Reshaping a Minibinder for a TerB Family Protein

The target is a tellurite resistance TerB family protein from unclassified Microcoleus; the sequence shown may be one domain of it. The binder is a minibinder of 65 residues.

Target sequence: MSEQQQSDENLLSQGEPKKPLIFNSLSRAEAFAAIALAAIASDGYFTNTETRTIFLVLSRMKLFEGYSELQIKSVLDNLLQFLKQHGTEAFVNSAKEFLSPELQATAFAVSVDLVLSDGVLHKKEEKFLADLQHVLGVSDETADQLIHAMLIKNRG

Starting binder sequence: SKEEKKEIYKEQLRERGVTDEKVIEEIADKLKDIDDPDERHRTRKRLLVKHGEGEVIPFPGFGPN

In silico complex, binder last:
């Protein structure tokens, strides 16, 4: 149906090519990094110091074994521009399409860890995690367990 | 003391990769006066972005535009 003239939603209605709304192509690793980036920036800011935080988390994952430090930084720098341009909702919804349900759940778990890295869950971040849970299809039971565990982990 | 806290915060900024010593001094000077760790954390992020060490995300959440 082509009755709506919204640039972003027109891409959705066509279904061809089989790319997400805002990405031409995205590897599973890049899509995962996108979710992590959105999470750490959920308060409305992304500092250059937080690039190090994401880098340390991602570089330890099997998903990123083929990536150099410079490649991970380049991925994050590029993703940040898309996040700024399109906003979190479109960015996350587009990126999730490149992740299996299992990786979507893993991305939620990593996102909870990143959001709670200072040991406190703030209202904006709480709302972000609830919305992310919905978008990634994570059950309430699993989300509650992950949040509880990460609060315990990040307490110290 | 506030002077000891300021030096701690300066070193933490350096460890996190901030290299501009003027930015480090200015941010640490303001952080030393904030006792609440949550307020200090958010203030640090806001000040880093103000000084060109980060980005503002215009629409950082989900919901109505």
């Amino acid at each position: 149906m082509s009755e709506q003239q919204q640039s972003d939603e027109n891409l959705l209605s066509q279904g061809e090519p089989k790319k997400p709304l805002i990405f031409n192509s995205l590897s599973r690793a890049e899509a995962f990094a996108a979710i992590a980036l959105a999470a750490i920036a959920s308060d409305g800011y992304f500092t250059n110091t937080e690039t190090r935080t994401i880098f340390l988390v991602l570089s330890r994952m099997k998903l990123f074994e083929g990536y150099s430090e410079l490649q991970i930084k380049s991925v994050l720098d590029n993703l940040l521009q898309f996040l700024k341009q399109h906003g979190t909702e479109a960015f996350v919804n587009s990126a999730k399409e490149f992740l299996s349900p299992e990786l979507q759940a893993t991305a939620f778990a990593v996102s909870v860890d990143l959001v709670l890295s200072d040991g406190v869950l703030h209202k904006k971040e709480e709302k972000f995690l609830a919305d992310l849970q919905h978008v990634l299809g994570v059950s309430d039971e699993t989300a509650d367990q992950l949040i509880h565990a990460m609060l315990i982990k990040n307490r110290g | 003391s506030k002077e000891e806290k300021k030096e701690i915060y300066k070193e933490q900024l350096r460890e996190r990769g901030v290299t501009d010593e003027k930015v480090i001094e200015e941010i640490a000077d303001k952080l030393k006066d904030i006792d609440d760790p949550d307020e200090r954390h958010r203030t640090r992020k806001r000040l880093l972005v103000k000084h060109g060490e980060g980005e503002v995300i215009p629409f950082p959440g989900f919901g109505p535009n």

The site on the target has three neighboring parts. One is a stretch from Ile40 to Glu50, where exposed Tyr45 and Phe46 sit among acidic Asp43 and Glu50. The second runs from Leu80 to Val92, including Lys84 and Thr88. The third, from Asp118 to Val135, offers greasy Phe128 and Leu132. The starting binder meets the first with its helix 3 and a short strand, and the others mostly with its C-terminal loop, where Phe62 is the largest contact.

Both the structures and the effects on binding are computed, judged from how a structure prediction model rates the interface; nothing here was measured. Each design mutates the working design, meaning the best so far. A design predicted to bind better becomes the working design; otherwise its mutations are dropped.

Design 1. For the variant with Leu48 to Val and Pro58 to Gln, the interface with the target is predicted to bind far worse. In the working design, binder Leu48 on helix 3 packs against target Thr47, and loop residue Pro58 rests on target Lys84. With both changed, the model finds no clear way to dock the binder. Valine is smaller than leucine and may cover Thr47 less well, but the two mutations cannot be separated.

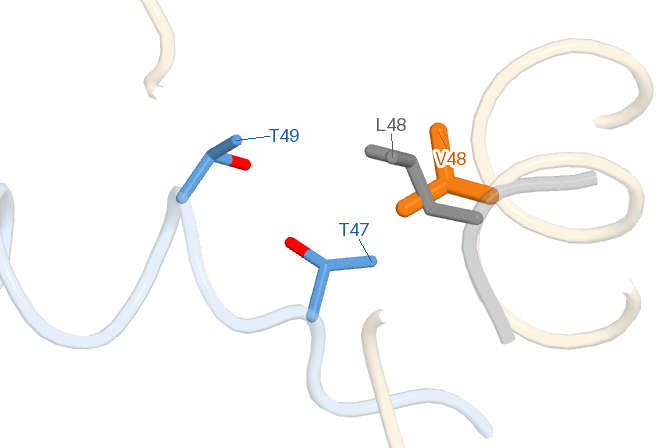
Binder mutation Leu48 to Val near target Thr47 and Thr49, with the old side chain in gray, the new one in orange and target residues in blue. In every panel, a dashed line is a polar contact in that particular model; only those that persist from model to model count as bonds in the text.

Design 2. Ile57 to Tyr, Phe59 to Gln, Pro60 to Lys and Gly61 to His, all in the binder's loop: the predicted effect is strongly unfavorable for binding. Ile57 packs on target Gly44, Tyr45 and Leu83, while the backbone of Phe59 hydrogen-bonds with target Thr88. No dependable docked arrangement survives. Tyrosine is probably too bulky for the place isoleucine fills, though any of the four could be responsible.

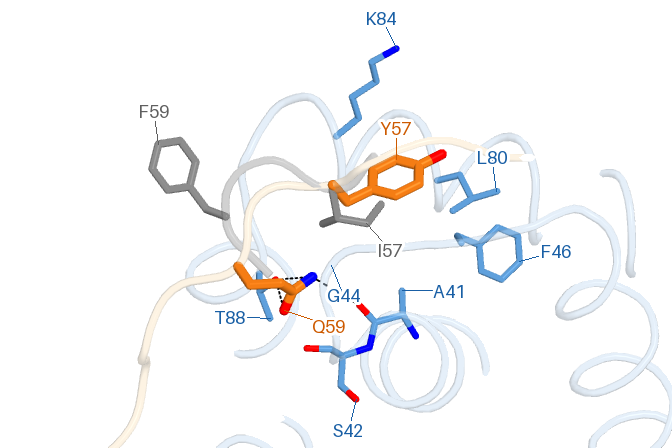
Binder mutations Ile57 to Tyr and Phe59 to Gln, shown with target residues including Gly44, Leu80 and Thr88.

Design 3. If the binder undergoes Arg42 to Lys, Gly54 to Val and Gly63 to Glu, its complex with the target is expected to form far less readily. Arg42 has no lasting contact and Gly54 only grazes target Phe46, Thr47 and Asn48; Gly63 gives a backbone hydrogen bond to target Glu89. The predicted placement becomes uncertain. One plausible cause is Glu63, which puts a negative charge beside Glu89.

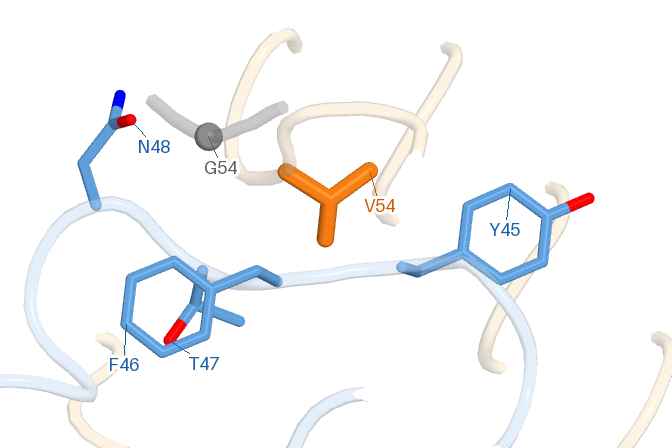
Binder mutation Gly54 to Val beside target Tyr45, Phe46, Thr47 and Asn48.

Design 4. The model says that Arg46 to Met, Glu55 to Gln, Ile57 to Tyr and Phe62 to Leu together greatly weaken the interface with the target. Arg46 packs on target Tyr45, Glu55 forms a salt bridge with target Lys84, and Phe62 covers a broad patch including target Val92, Phe128 and Leu132. The variant has no trustworthy docked position. Glutamine lacks the charge for that salt bridge, which may contribute, but so may the other three.

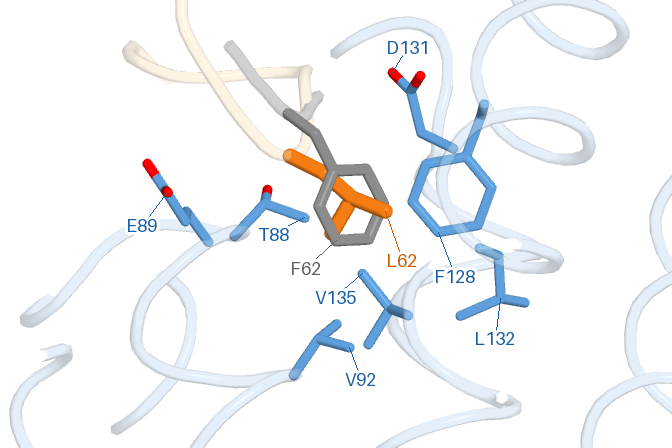
Binder mutation Phe62 to Leu facing target residues including Val92, Phe128 and Leu132.

Design 5. Glu55 to Asn, Val56 to Pro and Phe59 to Asn probably improve binding, by the model's estimate, and all three are carried forward. Asn55 keeps its backbone pairing with target Phe46 and its packing on Leu80, while a hydrogen bond to target Lys84 replaces the salt bridge. Pro56 touches target Tyr45 less than valine did, and Asn59 keeps the backbone bonds to Thr88. Elsewhere, Ile57 gains Phe46 and Phe62 loses Thr88. These modest exchanges do not clearly explain the gain.

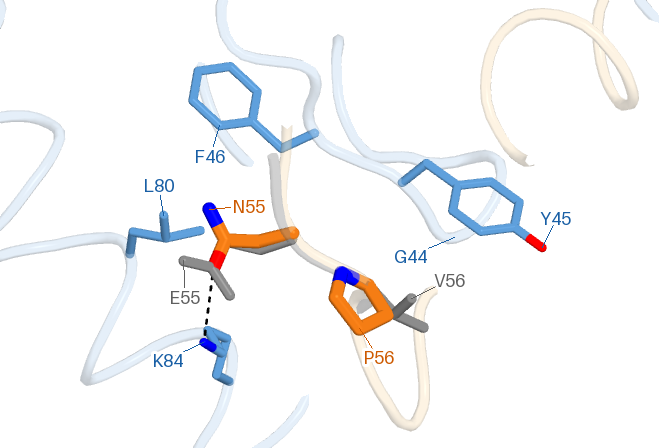
Binder mutations Glu55 to Asn and Val56 to Pro near target Tyr45, Phe46, Leu80 and Lys84.

Design 6. In this binder, Asn55 to Ser and Pro60 to Tyr are predicted to reduce binding severely. Ser55 keeps the backbone pairing with target Phe46 but loses both Leu80 and Lys84. Tyr60 gains a great deal, packing on target Ala41, Leu83 and Phe128 among others, yet neighboring Asn59 loses its backbone bonds to Thr88. The bulky tyrosine may have disturbed the loop, so more contacts need not mean a better predicted interface.

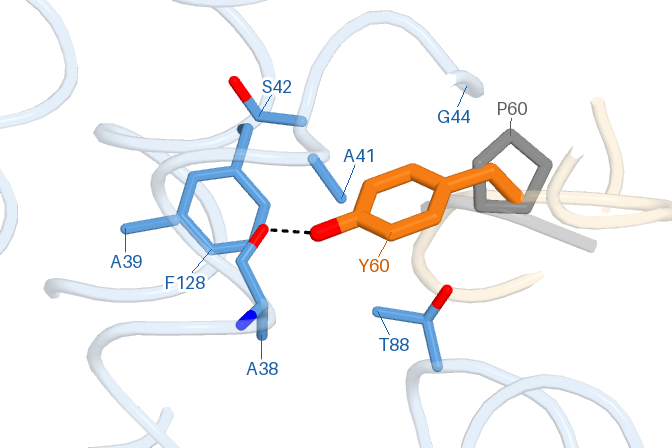
Binder mutation Pro60 to Tyr among target residues including Ala38, Ala41, Gly44 and Phe128.

Design 7. For the variant with Asp38 to Tyr, Lys45 to Arg, Val49 to Tyr and Gly54 to Asn, the interface is predicted to bind far worse. Asp38 hydrogen-bonds to target His122, Lys45 forms salt bridges with target Asp43 and Glu50, and Val49 packs on target Tyr45. The docked arrangement is lost. Arginine keeps lysine's positive charge, so charge at 45 does not account for the loss; a bulky Tyr49 crowding Tyr45 is one possibility.

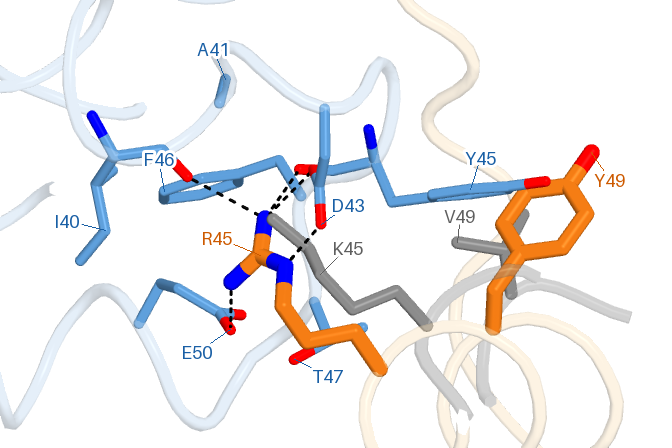
Binder mutations Lys45 to Arg and Val49 to Tyr near target Asp43, Tyr45 and Glu50.

Design 8. Leu48 to Ser and Asn55 to Phe: the predicted effect is plainly unfavorable for binding. Ser48 still packs on target Thr47. Phe55 keeps the backbone pairing and packs on target Phe46, Leu80 and Lys84, but it cannot make asparagine's hydrogen bond to Lys84. That lost polar link may outweigh the added greasy surface, although the smaller Ser48 could also contribute.

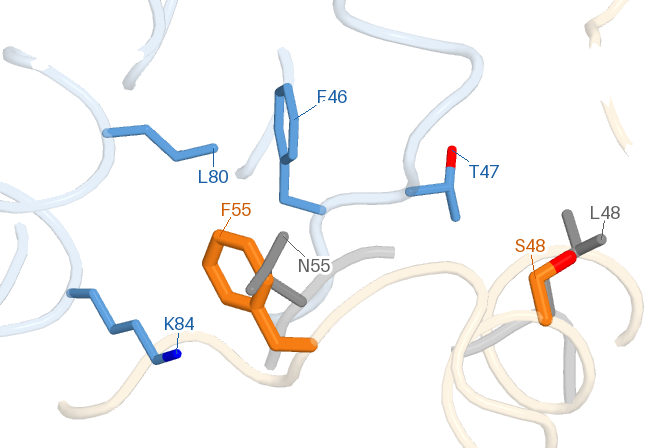
Binder mutations Asn55 to Phe and Leu48 to Ser near target Phe46, Thr47, Leu80 and Lys84.

Design 9. If the binder undergoes Arg16 to Phe, Arg46 to Glu, Ile57 to Val and Gly61 to Val, its complex is expected to form less readily. Phe16 still packs on target Thr49, and Val61 grazes the same residues as glycine. Glu46 hardly reaches target Tyr45, however, and Val57 gives up Phe46 while picking up Ala41. The weaker cover over Tyr45 may matter, but the contacts do not single out a cause.

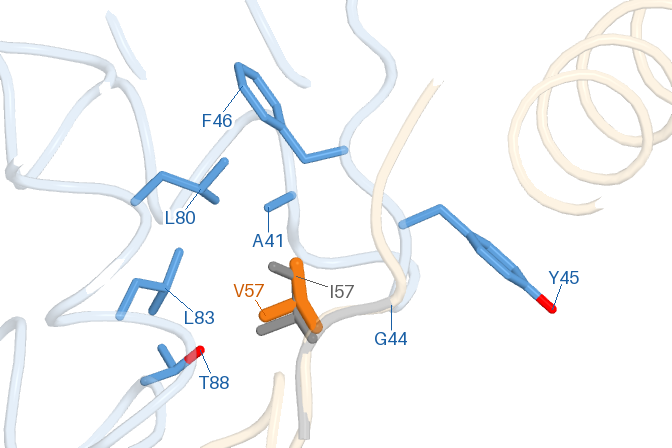
Binder mutation Ile57 to Val with target residues including Ala41, Gly44, Tyr45 and Leu83.

Design 10. The model says that Asp38 to Pro and Arg42 to Leu strengthen the interface with the target, and both are carried forward. Pro38 gives up the hydrogen bond to target His122 but packs on it and on Val120. Leu42 packs on target Asp43 and Tyr45, where arginine only brushed Tyr45. Binder His41 also gains a hydrogen bond to target Asp118. Greasy leucine probably suits the aromatic face of Tyr45, though the two mutations were not tested apart.

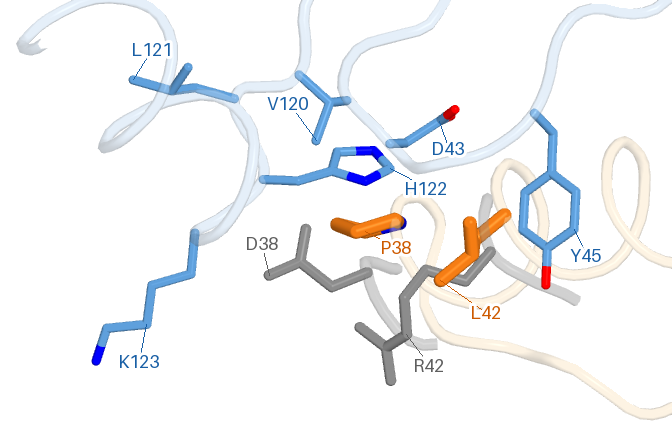
Binder mutations Asp38 to Pro and Arg42 to Leu beside target Asp43, Tyr45, Val120 and His122.

Design 11. Leu48 to Asn, Gly61 to Val and Phe62 to Val probably impair binding, with a large predicted loss. Leu48 packs on target Thr47, the backbone of Gly61 hydrogen-bonds to Thr88, and Phe62 packs across target Val92, Phe128 and Leu132. The model cannot place this variant with confidence. Valine is much smaller than phenylalanine and may leave the greasy patch poorly filled.

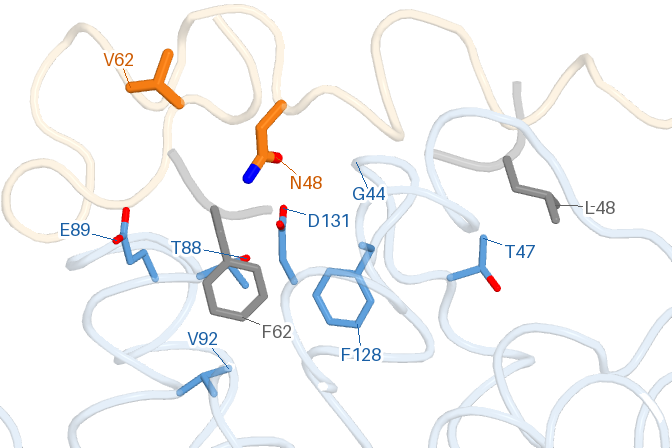
Binder mutations Phe62 to Val and Leu48 to Asn, laid onto the earlier design's pose, near target residues including Thr47, Val92 and Phe128.

Design 12. In this binder, Leu48 to Ile, Val49 to Ala, Pro58 to Arg and Asn59 to Asp are predicted to reduce binding greatly. Leu48 and Val49 pack on target Thr47 and Tyr45, Pro58 rests on target Lys84, and Asn59 pairs through its backbone with Thr88. The predicted complex loses its definition. Arg58 would bring positive charge close to Lys84, a likely but unisolated problem.

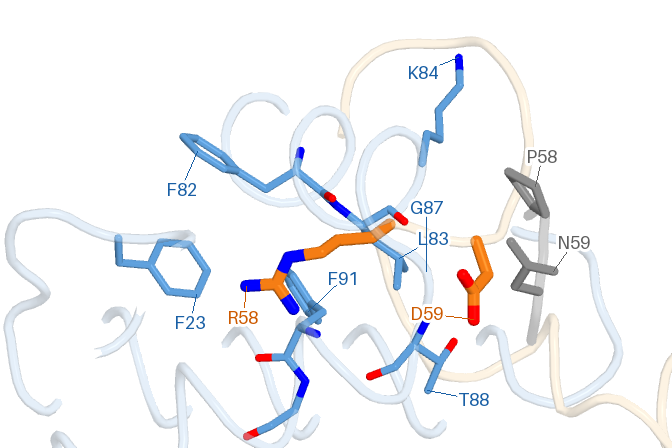
Binder mutations Pro58 to Arg and Asn59 to Asp, laid onto the earlier design's pose, near target residues including Lys84, Gly87 and Thr88.

Design 13. For the variant with Lys45 to Glu, Asn55 to Arg, Ile57 to Leu and Pro58 to Leu, the interface is predicted to bind far worse. Lys45 holds salt bridges with target Asp43 and Glu50, and its side chain hydrogen-bonds to the backbone of Ile40 and Tyr45. No convincing complex emerges. Glu45 would set like charges together, as would Arg55 near target Lys84, so repulsion is a reasonable inference.

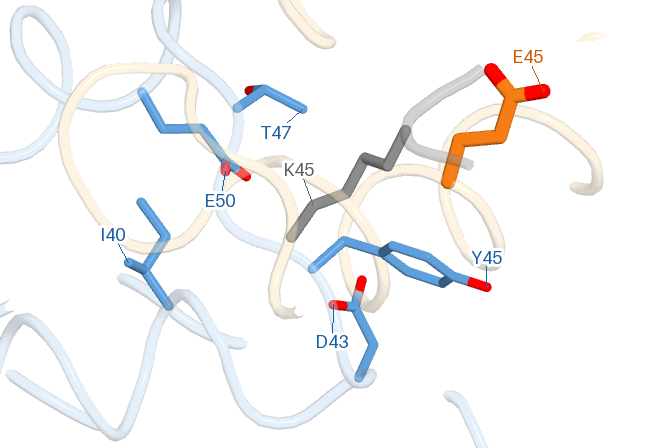
Binder mutation Lys45 to Glu, laid onto the earlier design's pose, near target Asp43, Tyr45 and Glu50.

Design 14. Arg46 to Tyr, Glu53 to Met, Pro60 to His and Gly61 to Ile: the predicted effect is strongly unfavorable for binding. Arg46 packs on target Tyr45 and Pro60 on Gly44, while Glu53 and Gly61 use their backbones to hydrogen-bond with target Asn48 and Thr88. How the variant would sit on the target is unclear, and the old contacts do not show which mutation matters most.

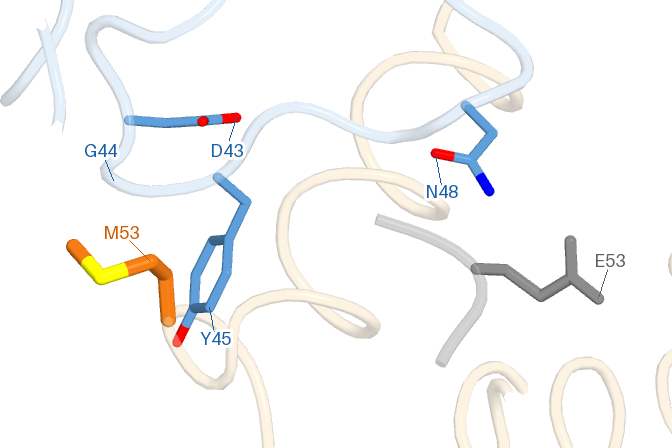
Binder mutation Glu53 to Met, laid onto the earlier design's pose, near target Asp43, Gly44, Tyr45 and Asn48.

Design 15. If the binder undergoes Leu42 to Asn, Lys45 to Glu and Glu53 to Met, its complex is expected to form far less readily. Leu42 packs on target Asp43 and Tyr45, and Lys45 bridges to Asp43 and Glu50. The model again settles on no firm docking. Reversing the charge at 45 beside two target acids is the likeliest fault, though polar Asn42 may also suit Tyr45 poorly.

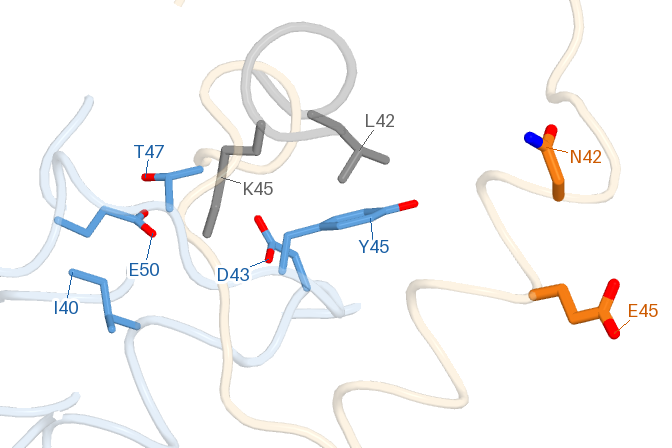
Binder mutations Lys45 to Glu and Leu42 to Asn, laid onto the earlier design's pose, near target Asp43, Tyr45 and Glu50.

Design 16. The model says that Pro60 to Ala and Phe62 to Ile greatly weaken the interface with the target. Pro60 packs on target Gly44, and Phe62 spans target Glu89, Val92, Phe128, Asp131, Leu132 and Val135. The variant's docked position is not dependable. Both replacements are smaller, so thinner coverage by the loop is a fair guess.

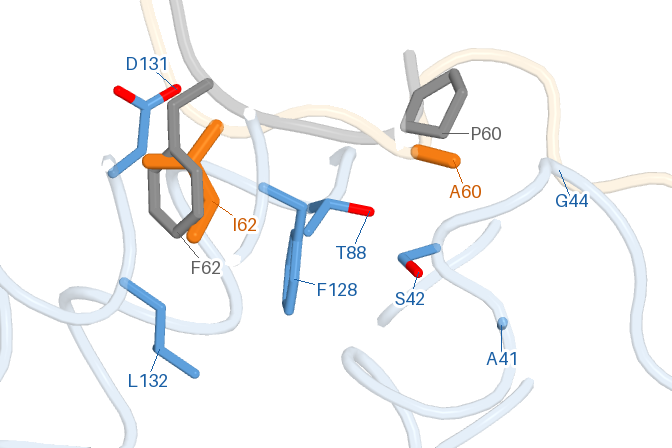
Binder mutations Phe62 to Ile and Pro60 to Ala near target residues including Ser42, Gly44, Phe128 and Leu132.

Design 17. Ile27 to Val, Lys50 to Glu, Pro60 to Ala and Phe62 to Ile probably improve binding, according to the prediction, and all four are carried forward. Ala60 packs on target Ser42 and its backbone hydrogen-bonds to Thr88. Ile62 keeps most of the greasy patch but loses Val135 and a backbone bond to Lys127. Pro58 no longer packs on Lys84. Residues 27 and 50 have no steady target contact before or after, so the contacts do not explain why adding them to the previous pair reverses the outcome.

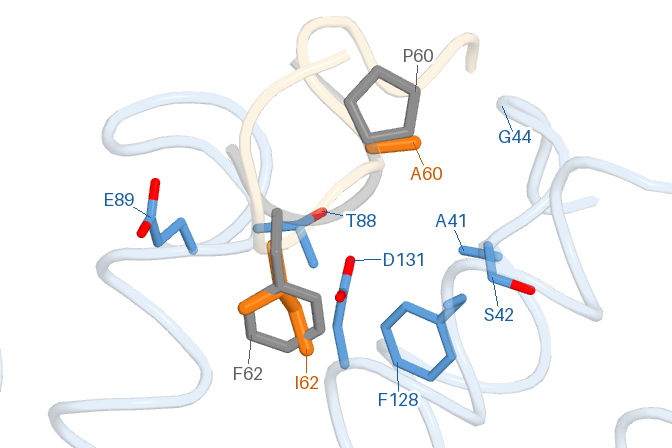
Binder mutations Phe62 to Ile and Pro60 to Ala near target residues including Ser42, Thr88, Glu89 and Phe128.

Design 18. In this binder, Pro37 to Asn and Pro58 to Leu are predicted to reduce binding severely. Pro37 only skims target Val120, and Pro58 only skims Gly87. A credible docked pose disappears, a loss much larger than such slight contacts would suggest. They do not explain it.

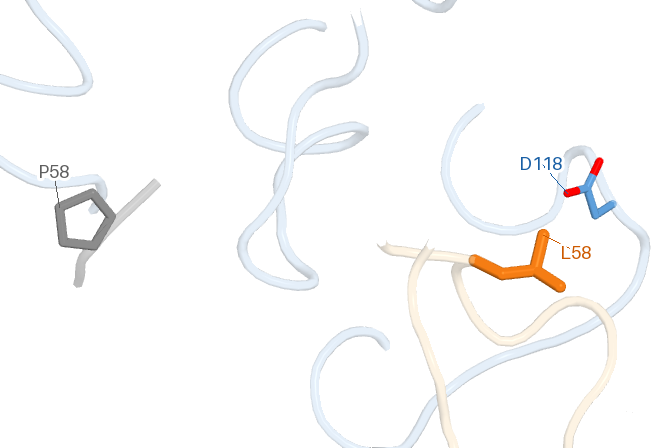
Binder mutation Pro58 to Leu, laid onto the earlier design's pose, near target Asp118.

The best design overall is Design 17, predicted to bind far better than the starting binder. It carries nine mutations: Ile27 to Val, Asp38 to Pro, Arg42 to Leu, Lys50 to Glu, Glu55 to Asn, Val56 to Pro, Phe59 to Asn, Pro60 to Ala and Phe62 to Ile.

Final binder sequence: SKEEKKEIYKEQLRERGVTDEKVIEEVADKLKDIDDPPERHLTRKRLLVEHGEGNPIPNAGIGPN

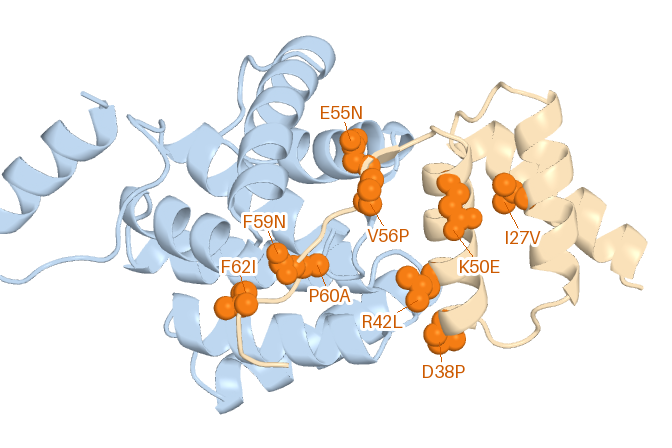
The whole final complex, with the target in pale blue, the binder in pale orange and the side chains that differ from the start as orange spheres.

What this target wants from a binder, as far as the predictions show, begins with helix 3. They favor a lysine at 45, facing target Asp43 and Glu50: glutamate lost twice and arginine once, always alongside other mutations. Leucine at 42 and proline at 38 arrived together in a better design, placing greasy surface near Tyr45, Val120 and His122. Leu48, Arg46 and Val49 are best left alone, since no replacement tried there helped. Near target Asp118, the final model uses positively charged Arg16 and Arg44 and a hydrogen bond from His41.

In the strand and loop, the predictions favor asparagine at 55, which can hydrogen-bond to Lys84, and isoleucine at 57, where tyrosine, valine and leucine all appeared in losing designs. Asn59 and Ala60 keep backbone bonds to Thr88. Position 62 needs a greasy side chain for Val92, Phe128 and Leu132, but the choice depends on context: isoleucine with Ala60 failed alone and succeeded beside Val27 and Glu50.

The predictions advise against negative charge facing Asp43 and Glu50, positive charge near Lys84, and replacing Pro58, Gly61 or Glu53, none of which was changed in a better design. Most of these mutations came in groups, so each lesson is a lead to test singly, not a settled rule.